# Fitting a minibinder to an arginine-rich site

How does a small helical protein settle onto a surface crowded with arginines? Each offers a positive charge, hydrogen-bond donors and a stretch of hydrocarbon, and here they lie among aromatic rings and a few acids. Any polar group the binder brings must give up some water to meet them.

Our target is an RNA 2',3'-cyclic phosphodiesterase from Bacillota, and our binder has 63 residues in three helices. Every structure and every comparison here is computed, not measured.

The target sequence: MRLFVAAVPGEELLAALVQAQEDLRRLGGRGNFSARENLHLTLAFLGETDRPDGARRALSRLTGSPLALWAEGLGRFRRPEGDLCWAGIRPSPPLEAVARRLAGLLGEEGFSLEERPFRPHLTLARRLSLPGGWTPRLEALLPPTPWRVERLDLMESTRREGRLRYRSLQSFPLAEG

The starting binder: KPPLTMEEYEEVIPFLYKLFKKLKKKLSKKEKEEFFDLIDYFEDLYQEYFGQPFDFDAFLKRQ

Here is the predicted structure of the unmutated complex.
Amino acid sequence: MRLFVAAVPGEELLAALVQAQEDLRRLGGRGNFSARENLHLTLAFLGETDRPDGARRALSRLTGSPLALWAEGLGRFRRPEGDLCWAGIRPSPPLEAVARRLAGLLGEEGFSLEERPFRPHLTLARRLSLPGGWTPRLEALLPPTPWRVERLDLMESTRREGRLRYRSLQSFPLAEG
Amino acid sequence: KPPLTMEEYEEVIPFLYKLFKKLKKKLSKKEKEEFFDLIDYFEDLYQEYFGQPFDFDAFLKRQ
């Protein structure tokens, strides 16, 4: 199983992300836009594993309060065949702390995670091309949007006939321990 | 843990794009889609294991 831990957007953020994708399309944007049901913020990637119960134990022990986040702005990374477009999250020390605690708990369950900077984002499109090219004005297509994260999900990633599918195996509330 | 090191992904991802550029005129529509599935596989693993998308521009500046 290919597993990761994610925060799934609430309805307000989801609507804002879908609107940003639609606005990019209205501007003539072409590419592979993330499906509405696939939009997410990854907190930890477990990779290929046959141990979902270890991940469940780690998530069950994760303590904390719901997170008050702000999604804001679009960015892109250039690629030879079109851009990777993403939605940004304002810096949040509580989110970083949750990610660090989760990594520690997963390590105790025997998962080997890379120690890398946490750069929260939500992928919106791959291979994006725009007739007028990318301009900084496009950043505003995602206005400041509040997002209350009350749970994290253990997610399975599958790919069938070239289609990427994400499925929640279990949802875990962020609550005091 | 990742199947490749961060440095190994940073070698593979640009190589796949260069290979695609050389081959794309010879590939069918279906074969191009399969090649992009391969590129997406490595880019997704990089992003997921290392916490951020591969920054192609930063990589090229370091060359």

We compare each variant with the parent sequence, meaning the best design so far.

## 1. Y41E

Y41E, in the binder's second helix, outperforms the starting design in silico. The tyrosine only grazes target R2, whereas glutamate forms salt bridges with both R2 and R159, on the target's strands. Binder E48 also gains a hydrogen bond to target T42. One carboxylate serving two arginines is the likely benefit, and we carry it forward.

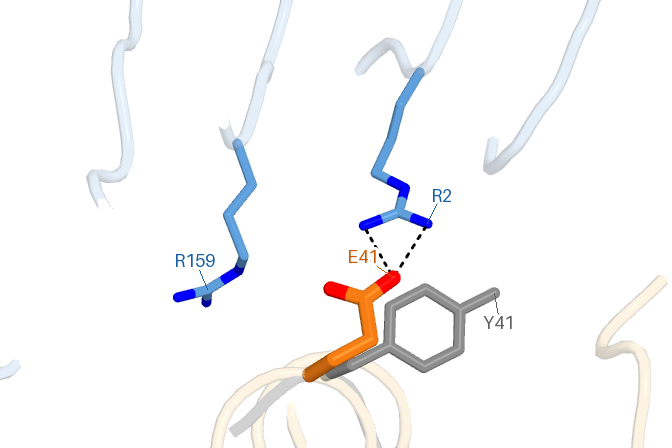
Y41E beside target R2 and R159, with the old side chain in gray, the new one in orange and target residues in blue. Each close-up shows one of several predicted models, with close polar atoms joined by dashes; only those that persist from model to model count as bonds in the text.

## 2. Q47E

Q47E, further along that helix, is computed to be unfavorable. The glutamine hydrogen-bonds to target H121 and T123. Glutamate keeps both bonds and adds a salt bridge to R126, so the contacts alone do not explain the loss. Perhaps, in these surroundings, stripping water from a charge costs more than the bridge repays. Q47 stays.

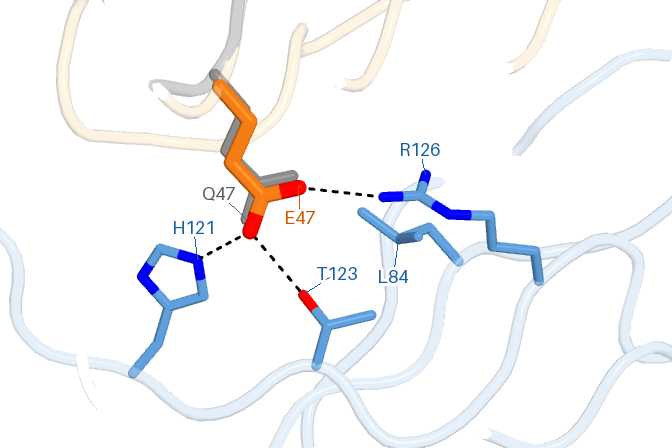
Q47E with target L84, H121, T123 and R126.

## 3. E41L, Q47E, F50N

Together, E41L, Q47E and F50N underperform by a wide margin in silico. The model cannot place this binder reliably, so we have no new contacts to read. Chemically, leucine cannot pair with target R2 and R159, and asparagine lacks the ring that F50 lays against target E114. Either could add to the penalty just seen for Q47E. We keep the parent sequence.

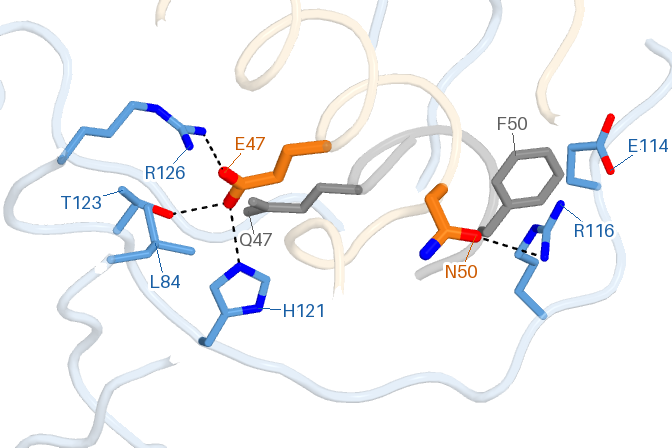
Q47E and F50N with target L84, E114, R116, H121, T123 and R126.

## 4. F36L, D44I, E48G

The combination of F36L, D44I and E48G is computed to be favorable. All sit in the second helix. Leucine 36 rests against target E81 and R127, as phenylalanine did. Isoleucine 44 trades a salt bridge with target R126 for packing on that same arginine. Glycine 48 gives up the glutamate's contacts with target T42 and R116 and only brushes F45.

Meanwhile, binder D37 gains a salt bridge to R127, and Q47 a hydrogen bond to R126. Shedding two acids and some bulk may let the helix seat better, though we cannot credit any one change. All three enter the parent sequence.

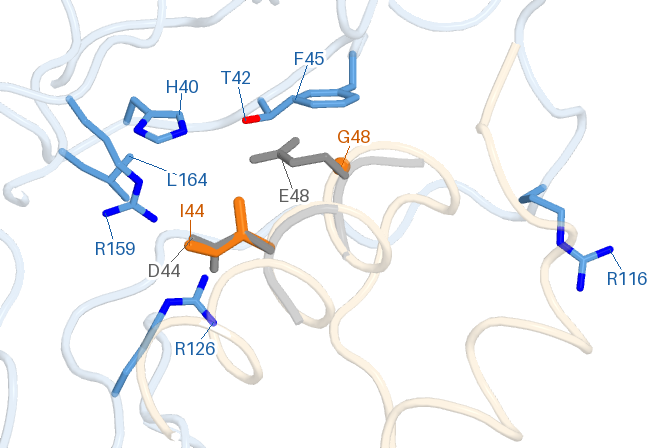
E48G and D44I with target H40, T42, F45, R116, R126, R159 and L164.

## 5. F20M, L36F, D57N

With F20M, L36F and D57N, the binder underperforms in silico. Methionine 20, in the first helix, loses most of the ring's contact with target E81. Asparagine 57, in the third, gives up the salt bridge to target R78. Phenylalanine 36 keeps the leucine's partners, but binder D37 loses its bridge to R127. A looser hold on these target loops is a plausible cause, and none of the changes is kept.

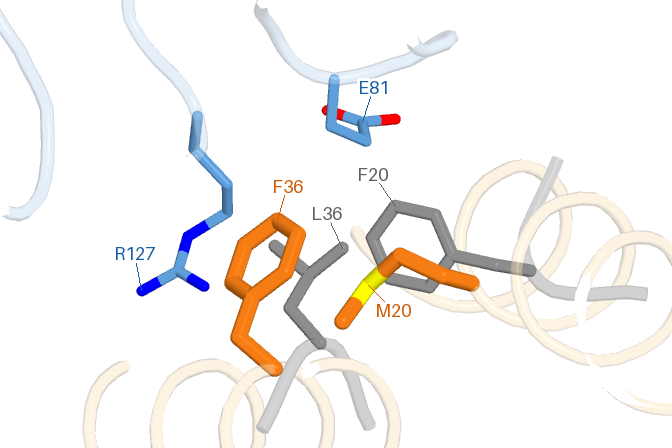
L36F and F20M with target E81 and R127.

## 6. K1G, M6Q, Q52R

K1G, M6Q and Q52R together are computed to be neutral. Position 1 hardly reaches target S112 with either residue, and glutamine 6 loses the methionine's packing on target R116. In the loop after the second helix, arginine 52 still lies against target R119, but a hydrogen bond gives way to neighboring positive charges. Arginines can stack despite their charge, which may explain the tolerance. The parent sequence stands.

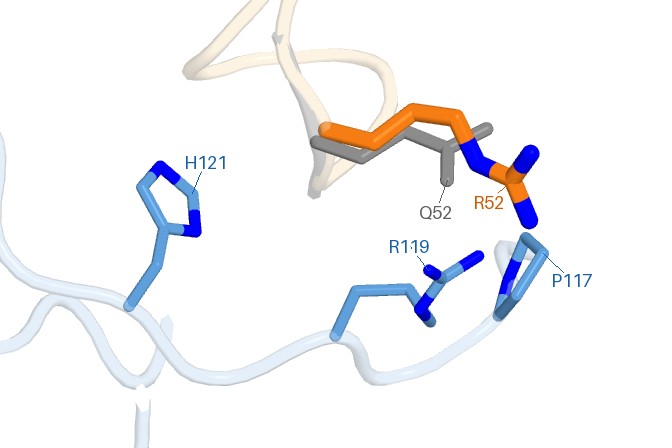
Q52R with target P117, R119 and H121.

## 7. M6Q

On its own, M6Q performs on a par with the parent sequence in silico. Again this first-helix position loses touch with target R116, while binder E43 gains packing on target R79. We can infer that the methionine's contact is dispensable, but with nothing gained, M6 stays.

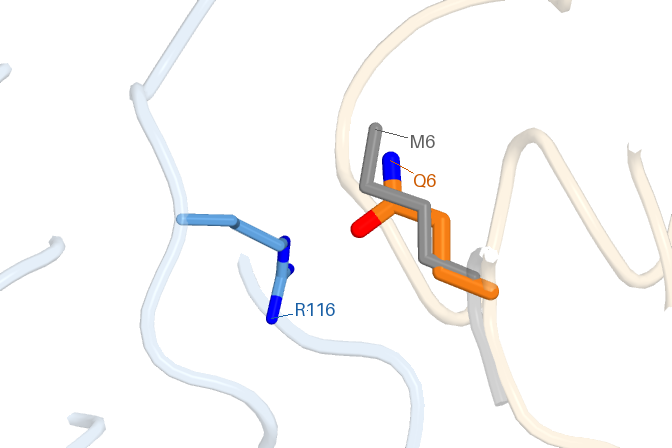
M6Q with target R116.

## 8. L45F, G48M

Pairing L45F with G48M is computed to be unfavorable. Yet both second-helix positions gain contacts. Phenylalanine 45 reaches target R2 as well as F45, and methionine 48 packs against target F4 and F45, where glycine scarcely touched. The added bulk may crowd the helix against the target's strands or disturb R2, a partner of binder E41. More contact need not mean a better fit, and we drop both changes.

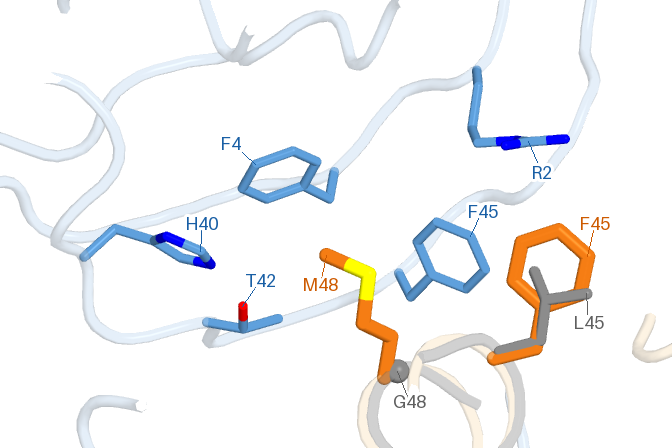
G48M and L45F with target R2, F4, H40, T42 and F45.

## 9. K1G, Q52R

K1G with Q52R makes no appreciable difference in silico. Glycine 1 now forms a backbone hydrogen bond with target S112. Arginine 52 packs on target R119 without the glutamine's hydrogen bond, and binder G51 bonds to R119 backbone to backbone. Main-chain bonds and packing may be enough to hold this loop. We stay with the parent sequence.

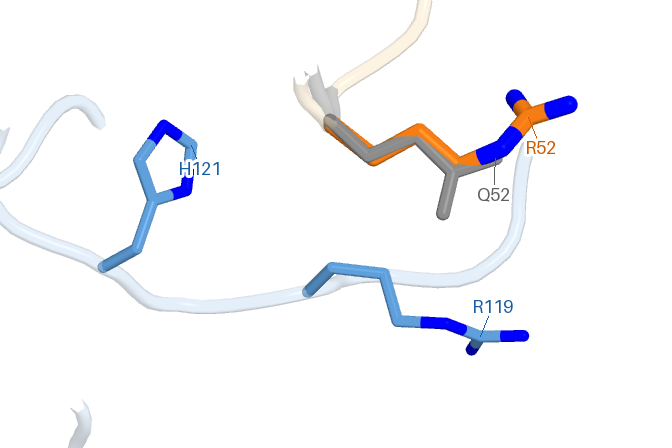
Q52R with target R119 and H121.

## 10. Q47E

In the present parent sequence, Q47E is computed to be neutral. Glutamine now hydrogen-bonds to target H121, T123 and R126, and glutamate exchanges that network for a salt bridge to R126. Why was the same change unfavorable earlier? Binder D44 and E48 were then nearby, so their removal may make another acid easier to accommodate. Q47 remains.

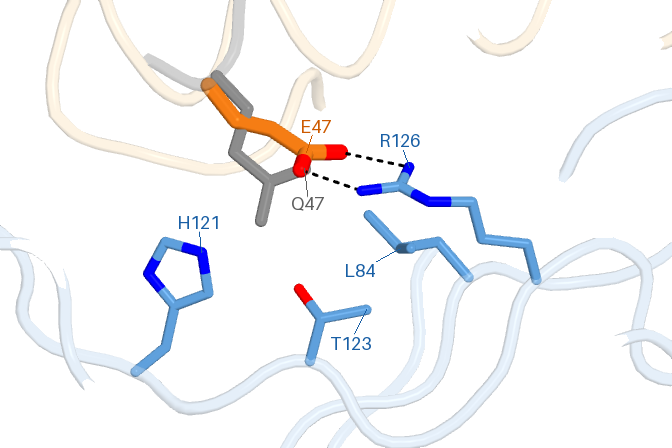
Q47E with target L84, H121, T123 and R126.

## 11. E43D, Q47V

The variant carrying E43D and Q47V matches the parent sequence in silico. Aspartate 43 keeps the second helix's salt bridge to target R79 and adds one to R126. Valine 47 cannot make the glutamine's hydrogen bonds and sits only loosely by target H121 and R126. The new bridge may offset that loss, or those bonds may be worth less than they look. Neither change is adopted.

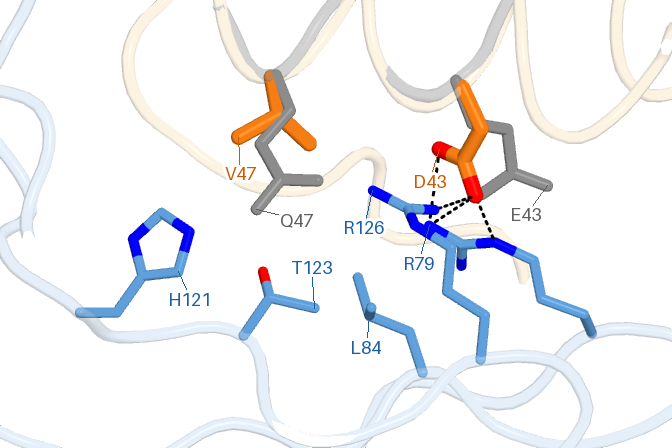
Q47V and E43D with target R79, L84, H121, T123 and R126.

## 12. F56M, K61A

F56M and K61A, both in the third helix, together outperform the parent sequence in silico. Phenylalanine 56 rests on target P80, while methionine reaches both R79 and P80, perhaps because a flexible chain follows the loop more closely. Position 61 has no lasting target contact either way, though alanine favors helices and removes a positive charge.

Elsewhere, binder E7 gains a salt bridge to target R116, binder D40 and E43 pack on R126 and R79 respectively, and binder P53 leaves target L84. We cannot separate the two changes, and both go forward.

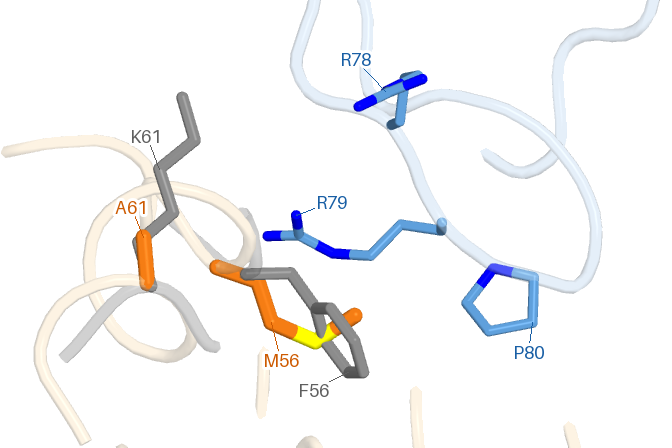
F56M and K61A with target R78, R79 and P80.

## 13. K24P, E41N, E43I

K24P, E41N and E43I are jointly computed to be strongly unfavorable. No trustworthy binding arrangement emerges. Each change removes a charge used in the parent's salt bridges: K24 with target E81, E41 with R2 and R159, and E43 with R79. Proline may also distort the first helix. Any of these could be responsible, and the parent sequence is retained.

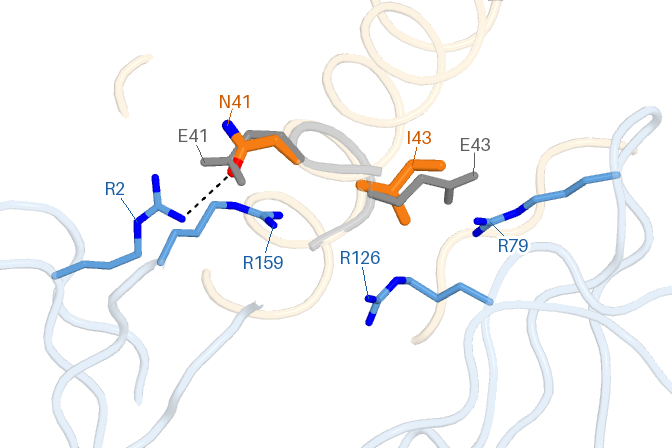
E43I and E41N with target R2, R79, R126 and R159.

## 14. K1G, M6Q, F59Y

Combining K1G, M6Q and F59Y leaves performance about level in silico. Glycine 1 bonds to the backbone of target S112, while binder positions 6 and 7 both lose target R116, and Q52 loses its bond to target P117. Position 59, in the third helix, makes no steady target contact with either ring. The binder's amino-terminal contacts again seem to count for little. We keep none of these changes.

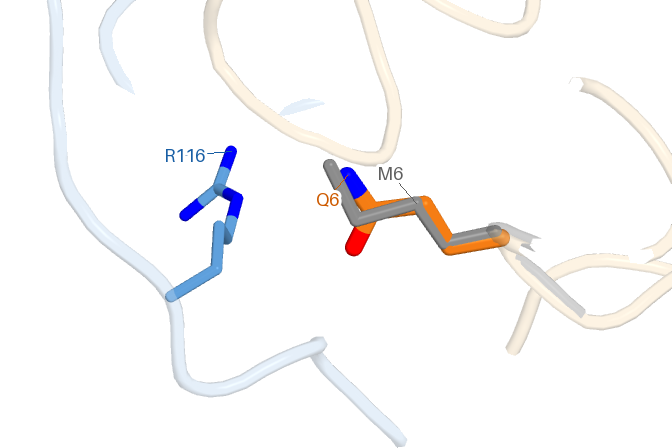
M6Q with target R116.

## 15. Q47I, Y49Q

Q47I plus Y49Q underperforms badly in silico. Isoleucine 47 replaces the hydrogen bonds to target H121, T123 and R126 with glancing contacts. Glutamine 49 still meets target F45 but loses the tyrosine's packing on G47. Binder P53 shifts from target W86 to L84, and the E7 salt bridge disappears. Since valine at 47 was tolerated, suspicion falls on the missing tyrosine ring, although that valine came with E43D and isoleucine is larger. The parent sequence holds.

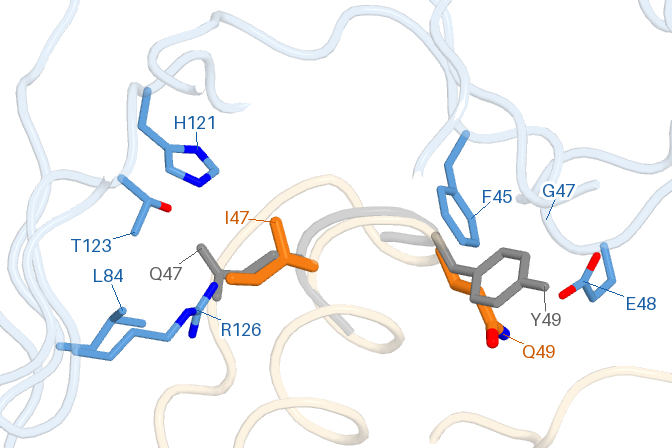
Q47I and Y49Q with target F45, G47, E48, L84, H121, T123 and R126.

## 16. E41R, Q47K, D57E

For E41R, Q47K and D57E, the computed effect is highly unfavorable. Arginine 41 loses both salt bridges and puts a positive charge beside target R159. Lysine 47 loses the glutamine's hydrogen bonds and sits near target R126, while binder E7 and E33 lose their bridges to R116 and R127. Glutamate 57 preserves the pairing with target R78, so repulsion from the two new positive charges is the likelier cause. The variant is set aside.

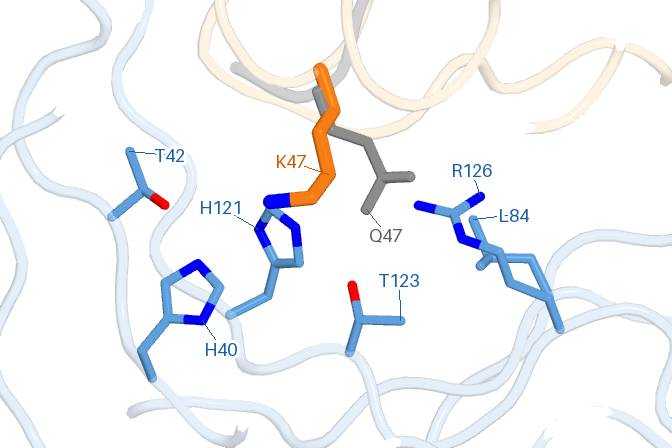
Q47K with target H40, T42, L84, H121, T123 and R126.

## What this target wants

The best design comes from variant 12 and carries F36L, Y41E, D44I, E48G, F56M and K61A. It far outperforms the start in silico, with a confidently predicted interface.

Its sequence: KPPLTMEEYEEVIPFLYKLFKKLKKKLSKKEKEEFLDLIDEFEILYQGYFGQPFDMDAFLARQ

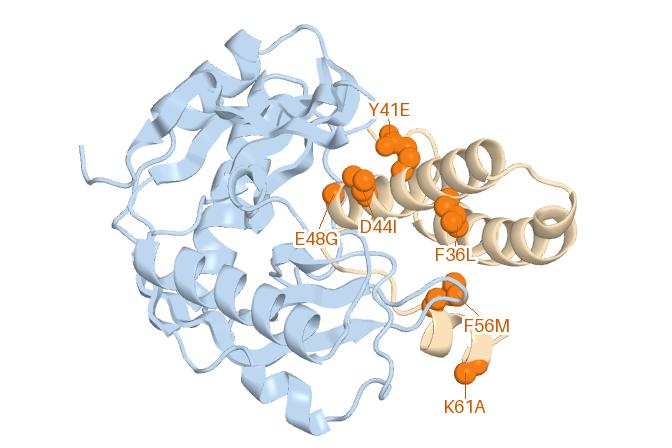
The final complex, with the target in pale blue, the binder in pale orange and side chains that differ from the start as orange spheres.

The predictions favor a second helix with well-placed acids. The clearest case is binder E41, facing target R2 and R159. Around it, binder E33, D37 and D40 meet R127, and an acid at 43 meets R79, while one at 57 in the third helix meets R78. More acid is not always better: neutral glutamine at 47, facing target H121, T123 and R126, does at least as well as glutamate.

Between the charges, the predictions favor modest nonpolar side chains, on evidence from combined changes: binder L36 on target E81 and R127, I44 on R126, L45 on F45, and M56 on R79 and P80, with glycine leaving room at 48. They also support keeping the ring of binder Y49 on target F45 and G47, and binder F20 and K24 against E81. Binder positions 1, 6, 52 and 59 appear tolerant of the changes tried.

What the predictions warn against, again from combined changes, is losing the acid at 41, placing positive charges at 41 and 47, adding bulk at 45 and 48, or putting proline into the first helix at 24.